Side-chain swaps in a nanobody against a putative endonuclease from Algoriphagus

The surface that our nanobody covered on this putative endonuclease from Algoriphagus was a patch of largely hydrophobic strands, bordered by loops and by helices that mixed acidic and nonpolar side chains. Nothing here was measured: the structures were predicted, and every judgement about binding was drawn from them.

The target sequence was: MAALYVLFSEKLNKYYVGACTNLERRLYEHDIGHSKFTSTGIPWILVYQETFDDLQAAKRRESQIKKMKSRKYIEVLISSVQ

The starting nanobody was: QVQLQESGGGLVQAGGSLRLSCAASGSTFRIYAPGWYRQAPGKEREFVAAILINGETNYRDSVKGRFTISRDNAKNTVYLQMNSLKPEDTAVYYCAAFLKEEGEVRLYWGQGTQVTVSS

This is the structural model for those sequences.
């Protein structure tokens, strides 16, 4: 199992999009500054996730979302009802 | 104005329980990505638990199996049931959520509620 996830940093006023196989461990790593891309924006708020069968699928979704380069698109995802 | 308000904190002995509540008020009825975060003195605010709109939950490893996050969409309220409390859980607990108001999604924080666990 894997996840596509989106975090928000109020400090940076930015979203971060990632993919992983253990989201709870990944969130811990962000909280303690062990991720080089997110260490300056602590604390991070988990705002969205999608679950996938494997990491490859989650990474394809991550790439799709990143290619949109759109804050508004991310905010639509956050407010979407499943 | 939209606000989040926490309640339910307090002083408790190790092994005890507390139930935190976070209520949203204002013109919007839907809270998005609600979660609980905590901050101990001298430390950064850290993730504790989140519940997403599809019901999926995530927990910090150190609280997994002891804490349960839940939500009541009709009341725009998020809960954190904290069992088997330990002194290391001592912190100010904050709720955070995105709320949609007039088509805009914005992050709100509560004011925080103190949880103190004595040994």

Residues were numbered sequentially along each chain, without an antibody numbering scheme. At the start, binder F98 in CDR3 lay against target F8, Y15, V47 and I78, while binder Y32 in CDR1 covered target I78 and S79. CDR2 and several framework residues extended the footprint to the target helix bearing E24, L27, Y28 and D31. Each mutant was compared with the reference, meaning the best design up to that point.

1. The swap T57P, in CDR2, scored above the starting design. Threonine had only grazed target E24, and proline did the same. The gains came nearby, where binder A50 settled against target L46 and binder L52 against target V47. Proline restricts the backbone, so it may have helped by positioning the loop. This mutant became the reference.

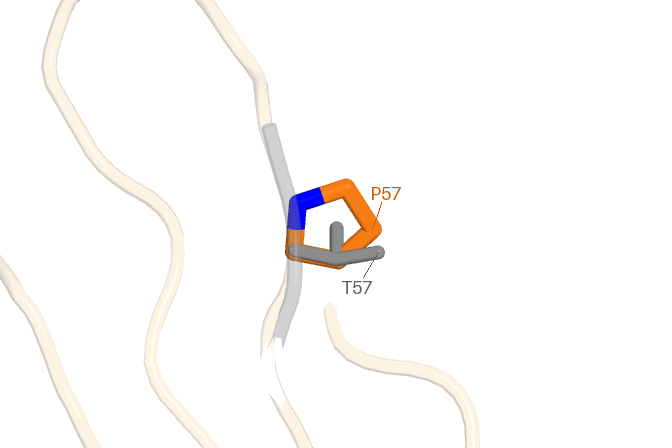
T57P is shown with the old side chain in gray and the new in orange; target residues, blue in the close-ups, were too distant to be drawn here. The close-ups each come from a single predicted structure, whose polar contacts are dashed; only those that persist from model to model count as bonds in the text.

2. R30Y in CDR1, paired with F98I in CDR3, scored far below the reference. R30 had merely brushed target V81 and Q82, whereas F98 had rested on target F8, Y15 and V47. The mutant could not be placed reliably on the target, so its contacts were unknown. Removing a ring from that hydrophobic cluster seemed the likelier cause, but the swaps were not separated. Neither was kept.

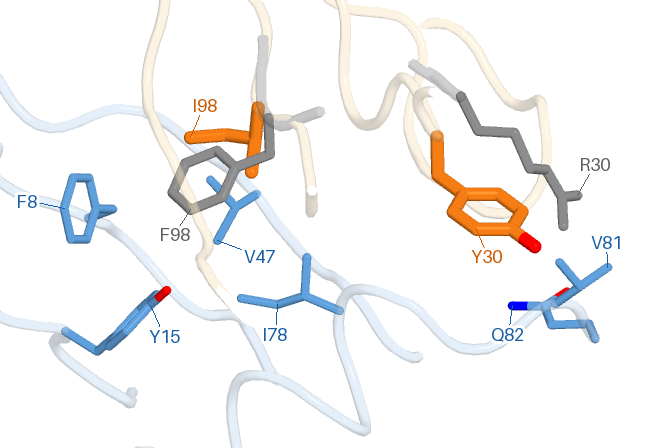
F98I and R30Y are shown with target F8, Y15, V47, I78, V81 and Q82.

3. With E56P in CDR2 and L107F in CDR3, the mutant scored above the reference. Position 56 stayed at the fringe of target Q49, and phenylalanine at 107 met the same target residues as leucine: F8, E10 and I45. Binder A96 gained contact with target I45, while binder K64 lost its packing against target E24. The ring may have filled the site better, or the proline may have steadied CDR2. Both swaps were carried forward.

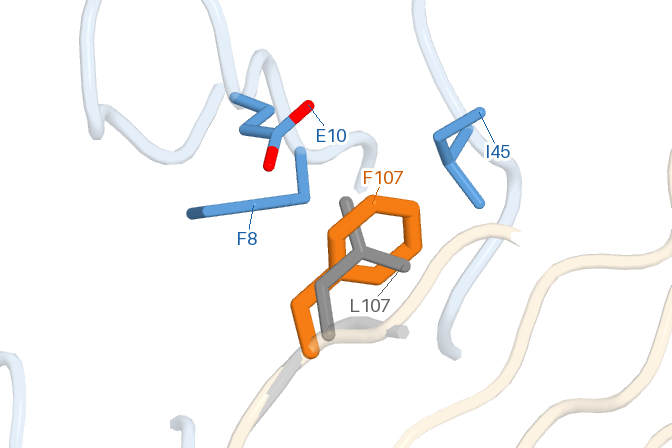
L107F is shown with target F8, E10 and I45.

4. P34S in CDR1 and V105F in CDR3 together scored above the reference. Position 34 had no lasting target contact in either form. Valine at 105 had reached only target E75, but phenylalanine stretched along the helix to I78 and S79 as well. The framework contacts shifted too: binder Y37 moved its hydrogen bond from the backbone of target L46 to that of W44 and met target P43, and binder F47 leaned on target D31. Binder E44 and R45 left target I42 and P43. Wider coverage of the helix was a plausible explanation, though P34S could have contributed. Both swaps entered the reference.

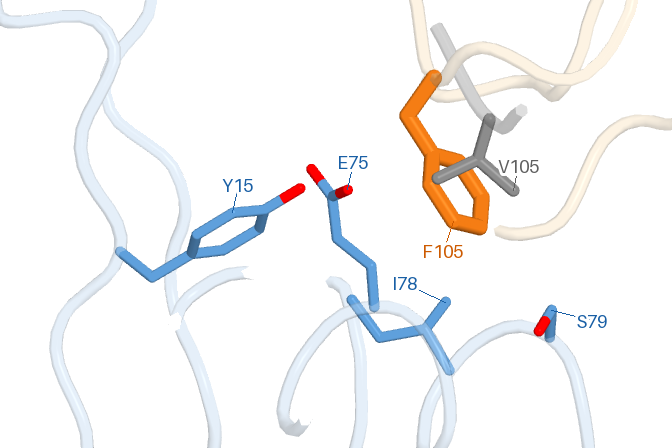
V105F is shown with target Y15, E75, I78 and S79.

5. R30K, in CDR1, scored about level with the reference. Arginine had skimmed target S79, V81 and Q82, and lysine skimmed the last two. Binder Y32 lost contact with target V81 at no evident cost. Exchanging one positive side chain for another at the rim apparently mattered little, and the reference stayed.

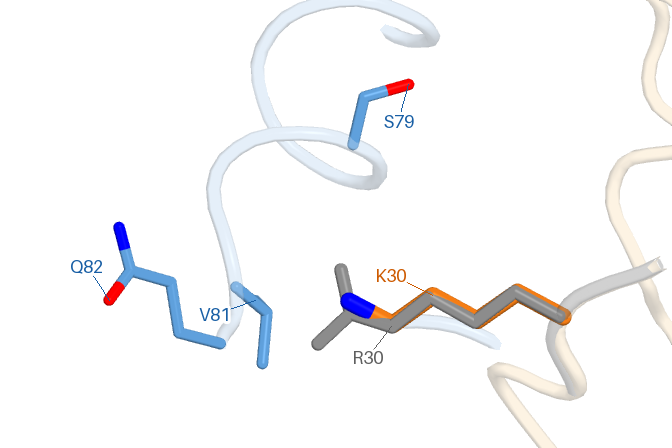
R30K is shown with target S79, V81 and Q82.

6. The CDR2 swap Y59D scored below the reference. The backbone hydrogen bond to target E24 survived, but aspartate put a negative charge beside that glutamate. Binder R60 lost its salt bridge to target D31, and binder K64 and Y32 lost their packing against target E24 and V81, respectively. Removing tyrosine may have unsettled this stretch, with repulsion adding to the cost. The swap was dropped.

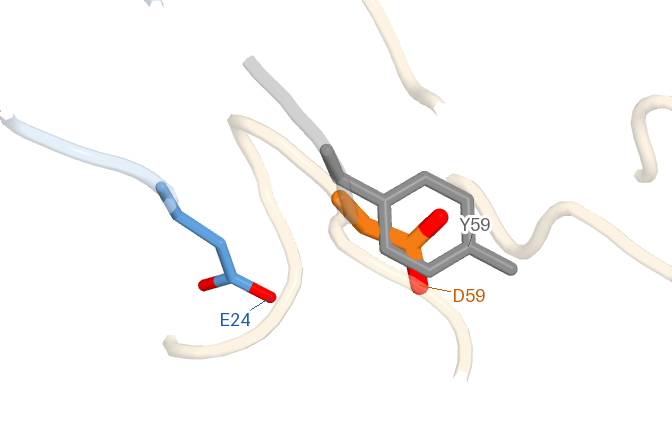
Y59D is shown with target E24.

7. F107R, in CDR3, scored far below the reference. Arginine still lay against target F8, E10 and I45, and even formed a salt bridge with E10. Elsewhere, binder Y37 left target P43, and binder E46 came near the like-charged target D31. The new ion pair probably could not repay the cost of burying a charge against two hydrophobic side chains. Phenylalanine stayed.

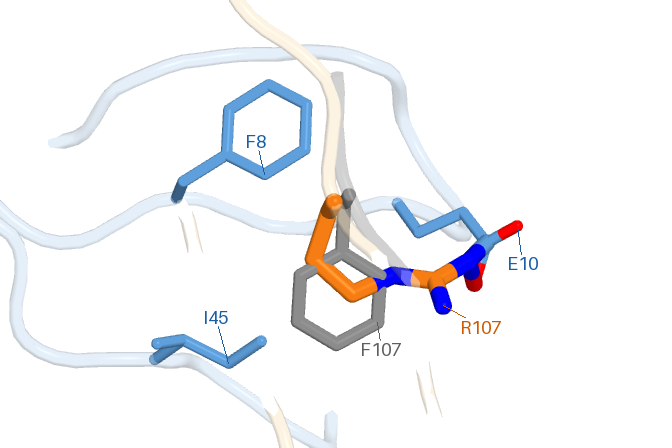
F107R is shown with target F8, E10 and I45.

8. A mutant with two CDR2 swaps, I53V and P56N, scored much the same as the reference. Valine kept isoleucine's contact with target V81, although binder Y32 lost its own, and asparagine hardly reached target Q49, just like proline. This suggested that proline at 56 was not essential. Neither swap was adopted.

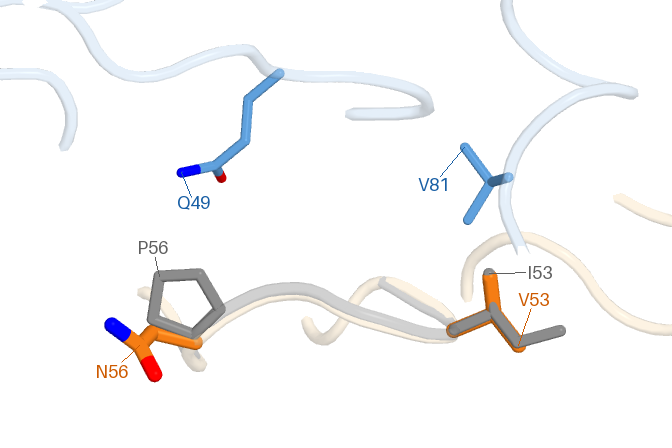
I53V and P56N are shown with target Q49 and V81.

9. Y32W in CDR1, combined with P57H in CDR2, scored on a par with the reference. Tyrosine had covered target I78, S79 and V81, and tryptophan held the first two. Histidine, like proline, only grazed target E24. Another aromatic ring thus seemed acceptable at 32, and proline at 57 seemed dispensable in this setting, unless the two effects cancelled. The reference was unchanged.

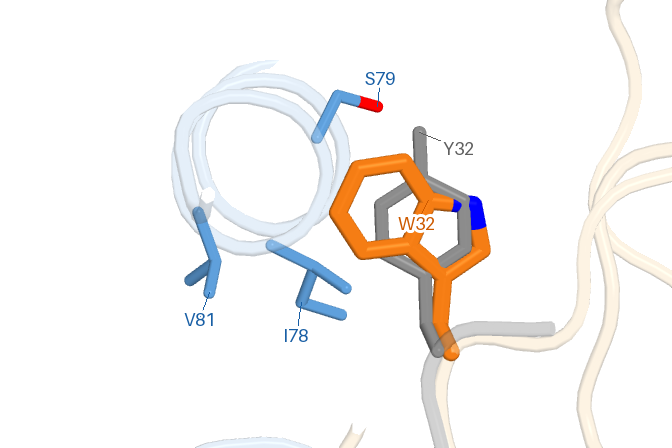
Y32W is shown with target I78, S79 and V81.

10. When L52M in CDR2 came with K100H in CDR3, the mutant scored far below the reference. Methionine lay along the same target strand as leucine, from L46 to Q49. Histidine gave up lysine's faint contact with target S79, and binder Y32 slipped off target V81. These small changes did not explain so large a fall, and neither swap could be singled out. Both were discarded.

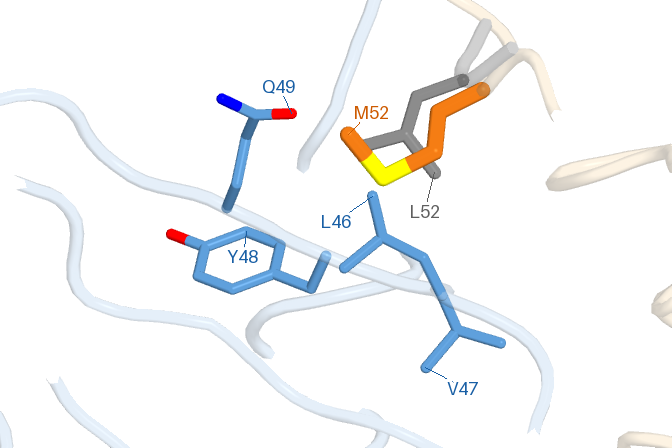
L52M is shown with target L46, V47, Y48 and Q49.

11. N54S and Y59V, both in CDR2, scored below the reference. Position 54 remained marginal, brushing target V81 but no longer Q82. Valine at 59 lost the backbone hydrogen bond to target E24. Binder F47 also lost its packing against target D31, binder R60 its salt bridge there, and binder N58 its contact with target L27. Binder A50 and W109 picked up target L46 and I45, but a looser fit along the acidic helix may have outweighed those gains. The pair was not kept.

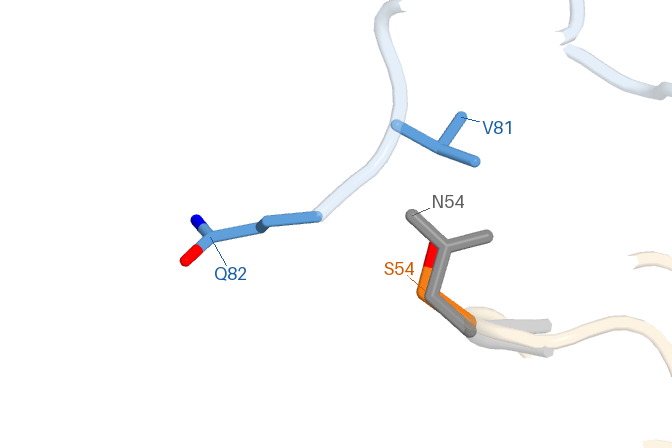
N54S is shown with target V81 and Q82.

12. On its own, Y32L in CDR1 scored below the reference. Where tyrosine had spanned target I78, S79 and V81, leucine reached only I78, and binder F105 lost its contact with that same residue. A new hydrogen bond from binder R30 to the backbone of target S79 did not make up the difference. Given the tolerance for tryptophan, this site appeared to prefer a broad ring. Tyrosine was retained.

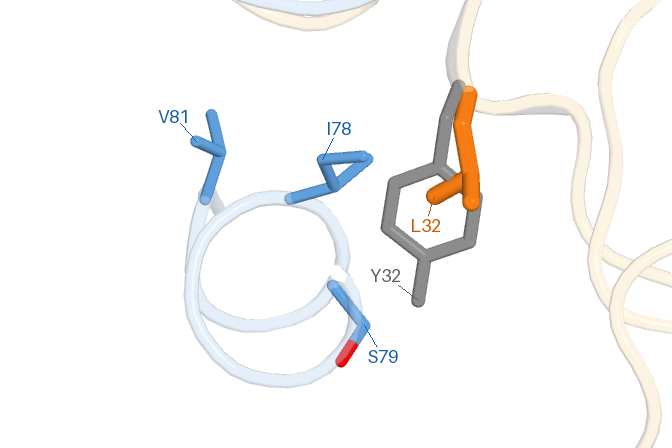
Y32L is shown with target I78, S79 and V81.

13. The combination of A33M in CDR1 and F105Q in CDR3 scored far below the reference. Alanine had sat against target V47, whereas methionine reached to I45 instead. Glutamine stayed on target E75 and hydrogen-bonded to its backbone, but abandoned I78 and S79. Binder F47, N58 and R60 lost contacts along the acidic helix, while binder W109 gained target I45. Crowding at 33, lost hydrophobic coverage at 105, or both could have been responsible. Neither swap went forward.

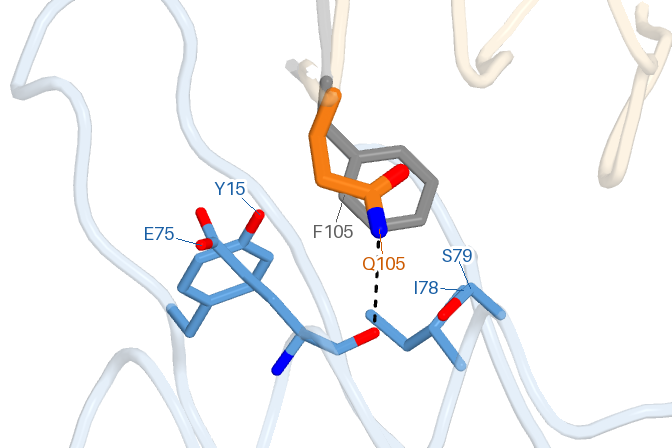
F105Q is shown with target Y15, E75, I78 and S79.

14. Y32W and F107R, now in one mutant, scored far below the reference. No trustworthy arrangement of the complex emerged, so it was unclear what became of the old contacts, from 32 to target I78, S79 and V81 and from 107 to target F8, E10 and I45. F107R had been very costly alone, which made it the main suspect. The reference stood.

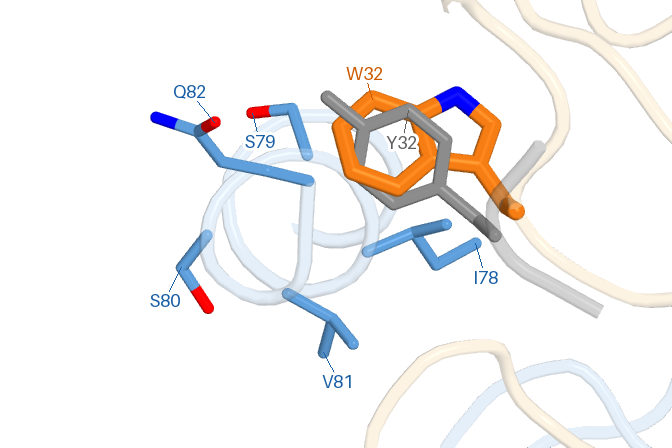
Y32W is shown with target I78, S79, S80, V81 and Q82.

15. P57T, which restored the starting residue, was paired with F107R, and the mutant scored far below the reference. Position 57 stayed at the edge of target E24. Arginine again kept phenylalanine's neighbours and bridged to target E10, while binder Y32, Y37 and F47 lost their packing against target V81, P43 and D31, respectively. The charge at 107 was again the probable burden, and both swaps were set aside.

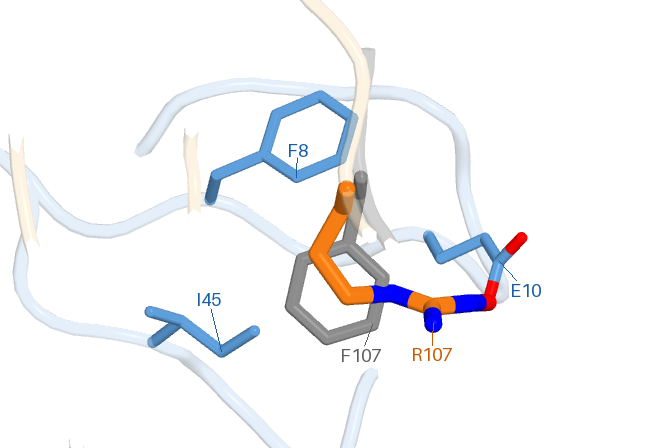
F107R is shown with target F8, E10 and I45.

16. Y59A in CDR2 with F105N in CDR3 scored far below the reference. Alanine preserved the backbone hydrogen bond to target E24, but asparagine only skimmed target Y15 and E75, where phenylalanine had covered E75, I78 and S79. Binder Y32, F47 and N58 lost packing contacts, and binder D61 approached the like-charged target E24. New contacts from binder A50 to target L46 and from binder N54 to the backbone of target Q82 did not compensate. Each swap removed a ring, and either loss may have mattered. Neither was kept.

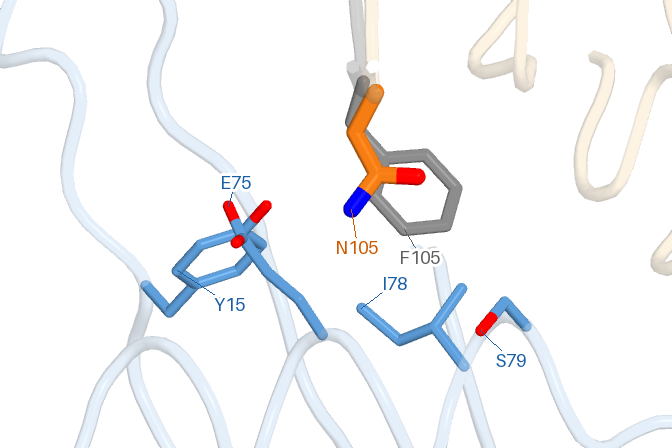
F105N is shown with target Y15, E75, I78 and S79.

The best design overall was mutant 4, carrying P34S, E56P, T57P, V105F and L107F. It scored far above the start, and its interface was predicted with confidence.

Its sequence was: QVQLQESGGGLVQAGGSLRLSCAASGSTFRIYASGWYRQAPGKEREFVAAILINGPPNYRDSVKGRFTISRDNAKNTVYLQMNSLKPEDTAVYYCAAFLKEEGEFRFYWGQGTQVTVSS

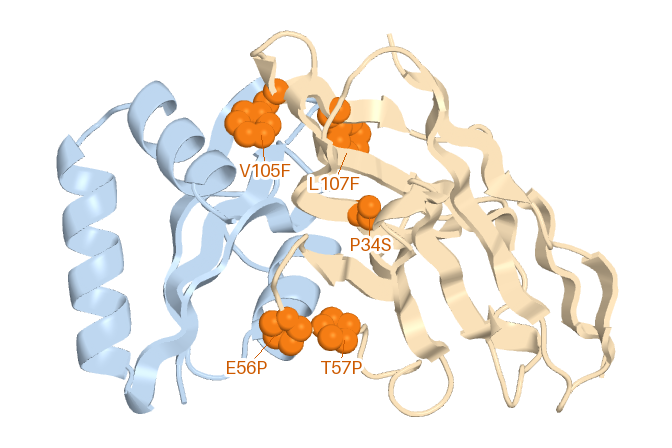
The final complex is shown with the target in pale blue, the binder in pale orange and the side chains that differ from the start as orange spheres.

So what did this target want from a binder? The predictions favored aromatic coverage of its hydrophobic surface. Binder F98 sat on target F8, Y15, V47 and I78, and binder F107 on target F8, E10 and I45. Binder F105 and a ring at 32, tyrosine or apparently tryptophan, covered target I78 and S79. Small A33 and aliphatic L52 of the binder met the strand around target V47, although these two were only ever changed alongside other swaps. Along the acidic helix, the predictions favored keeping binder Y59, with binder F47 and N58 packed nearby and binder R60 and K64 paired with target D31 and E24.

Binder positions 30, 53 and 56 tolerated some variation, and proline at 57 helped early but later seemed replaceable. The changes to avoid were arginine at 107, aspartate at 59 and leucine at 32. On the weaker evidence of paired swaps, so were losing the ring at 98, polar side chains at 105, small ones at 59, bulk at 33, and L52M together with K100H. In these predictions, a new salt bridge or hydrogen bond did not make up for the loss of a well-placed ring.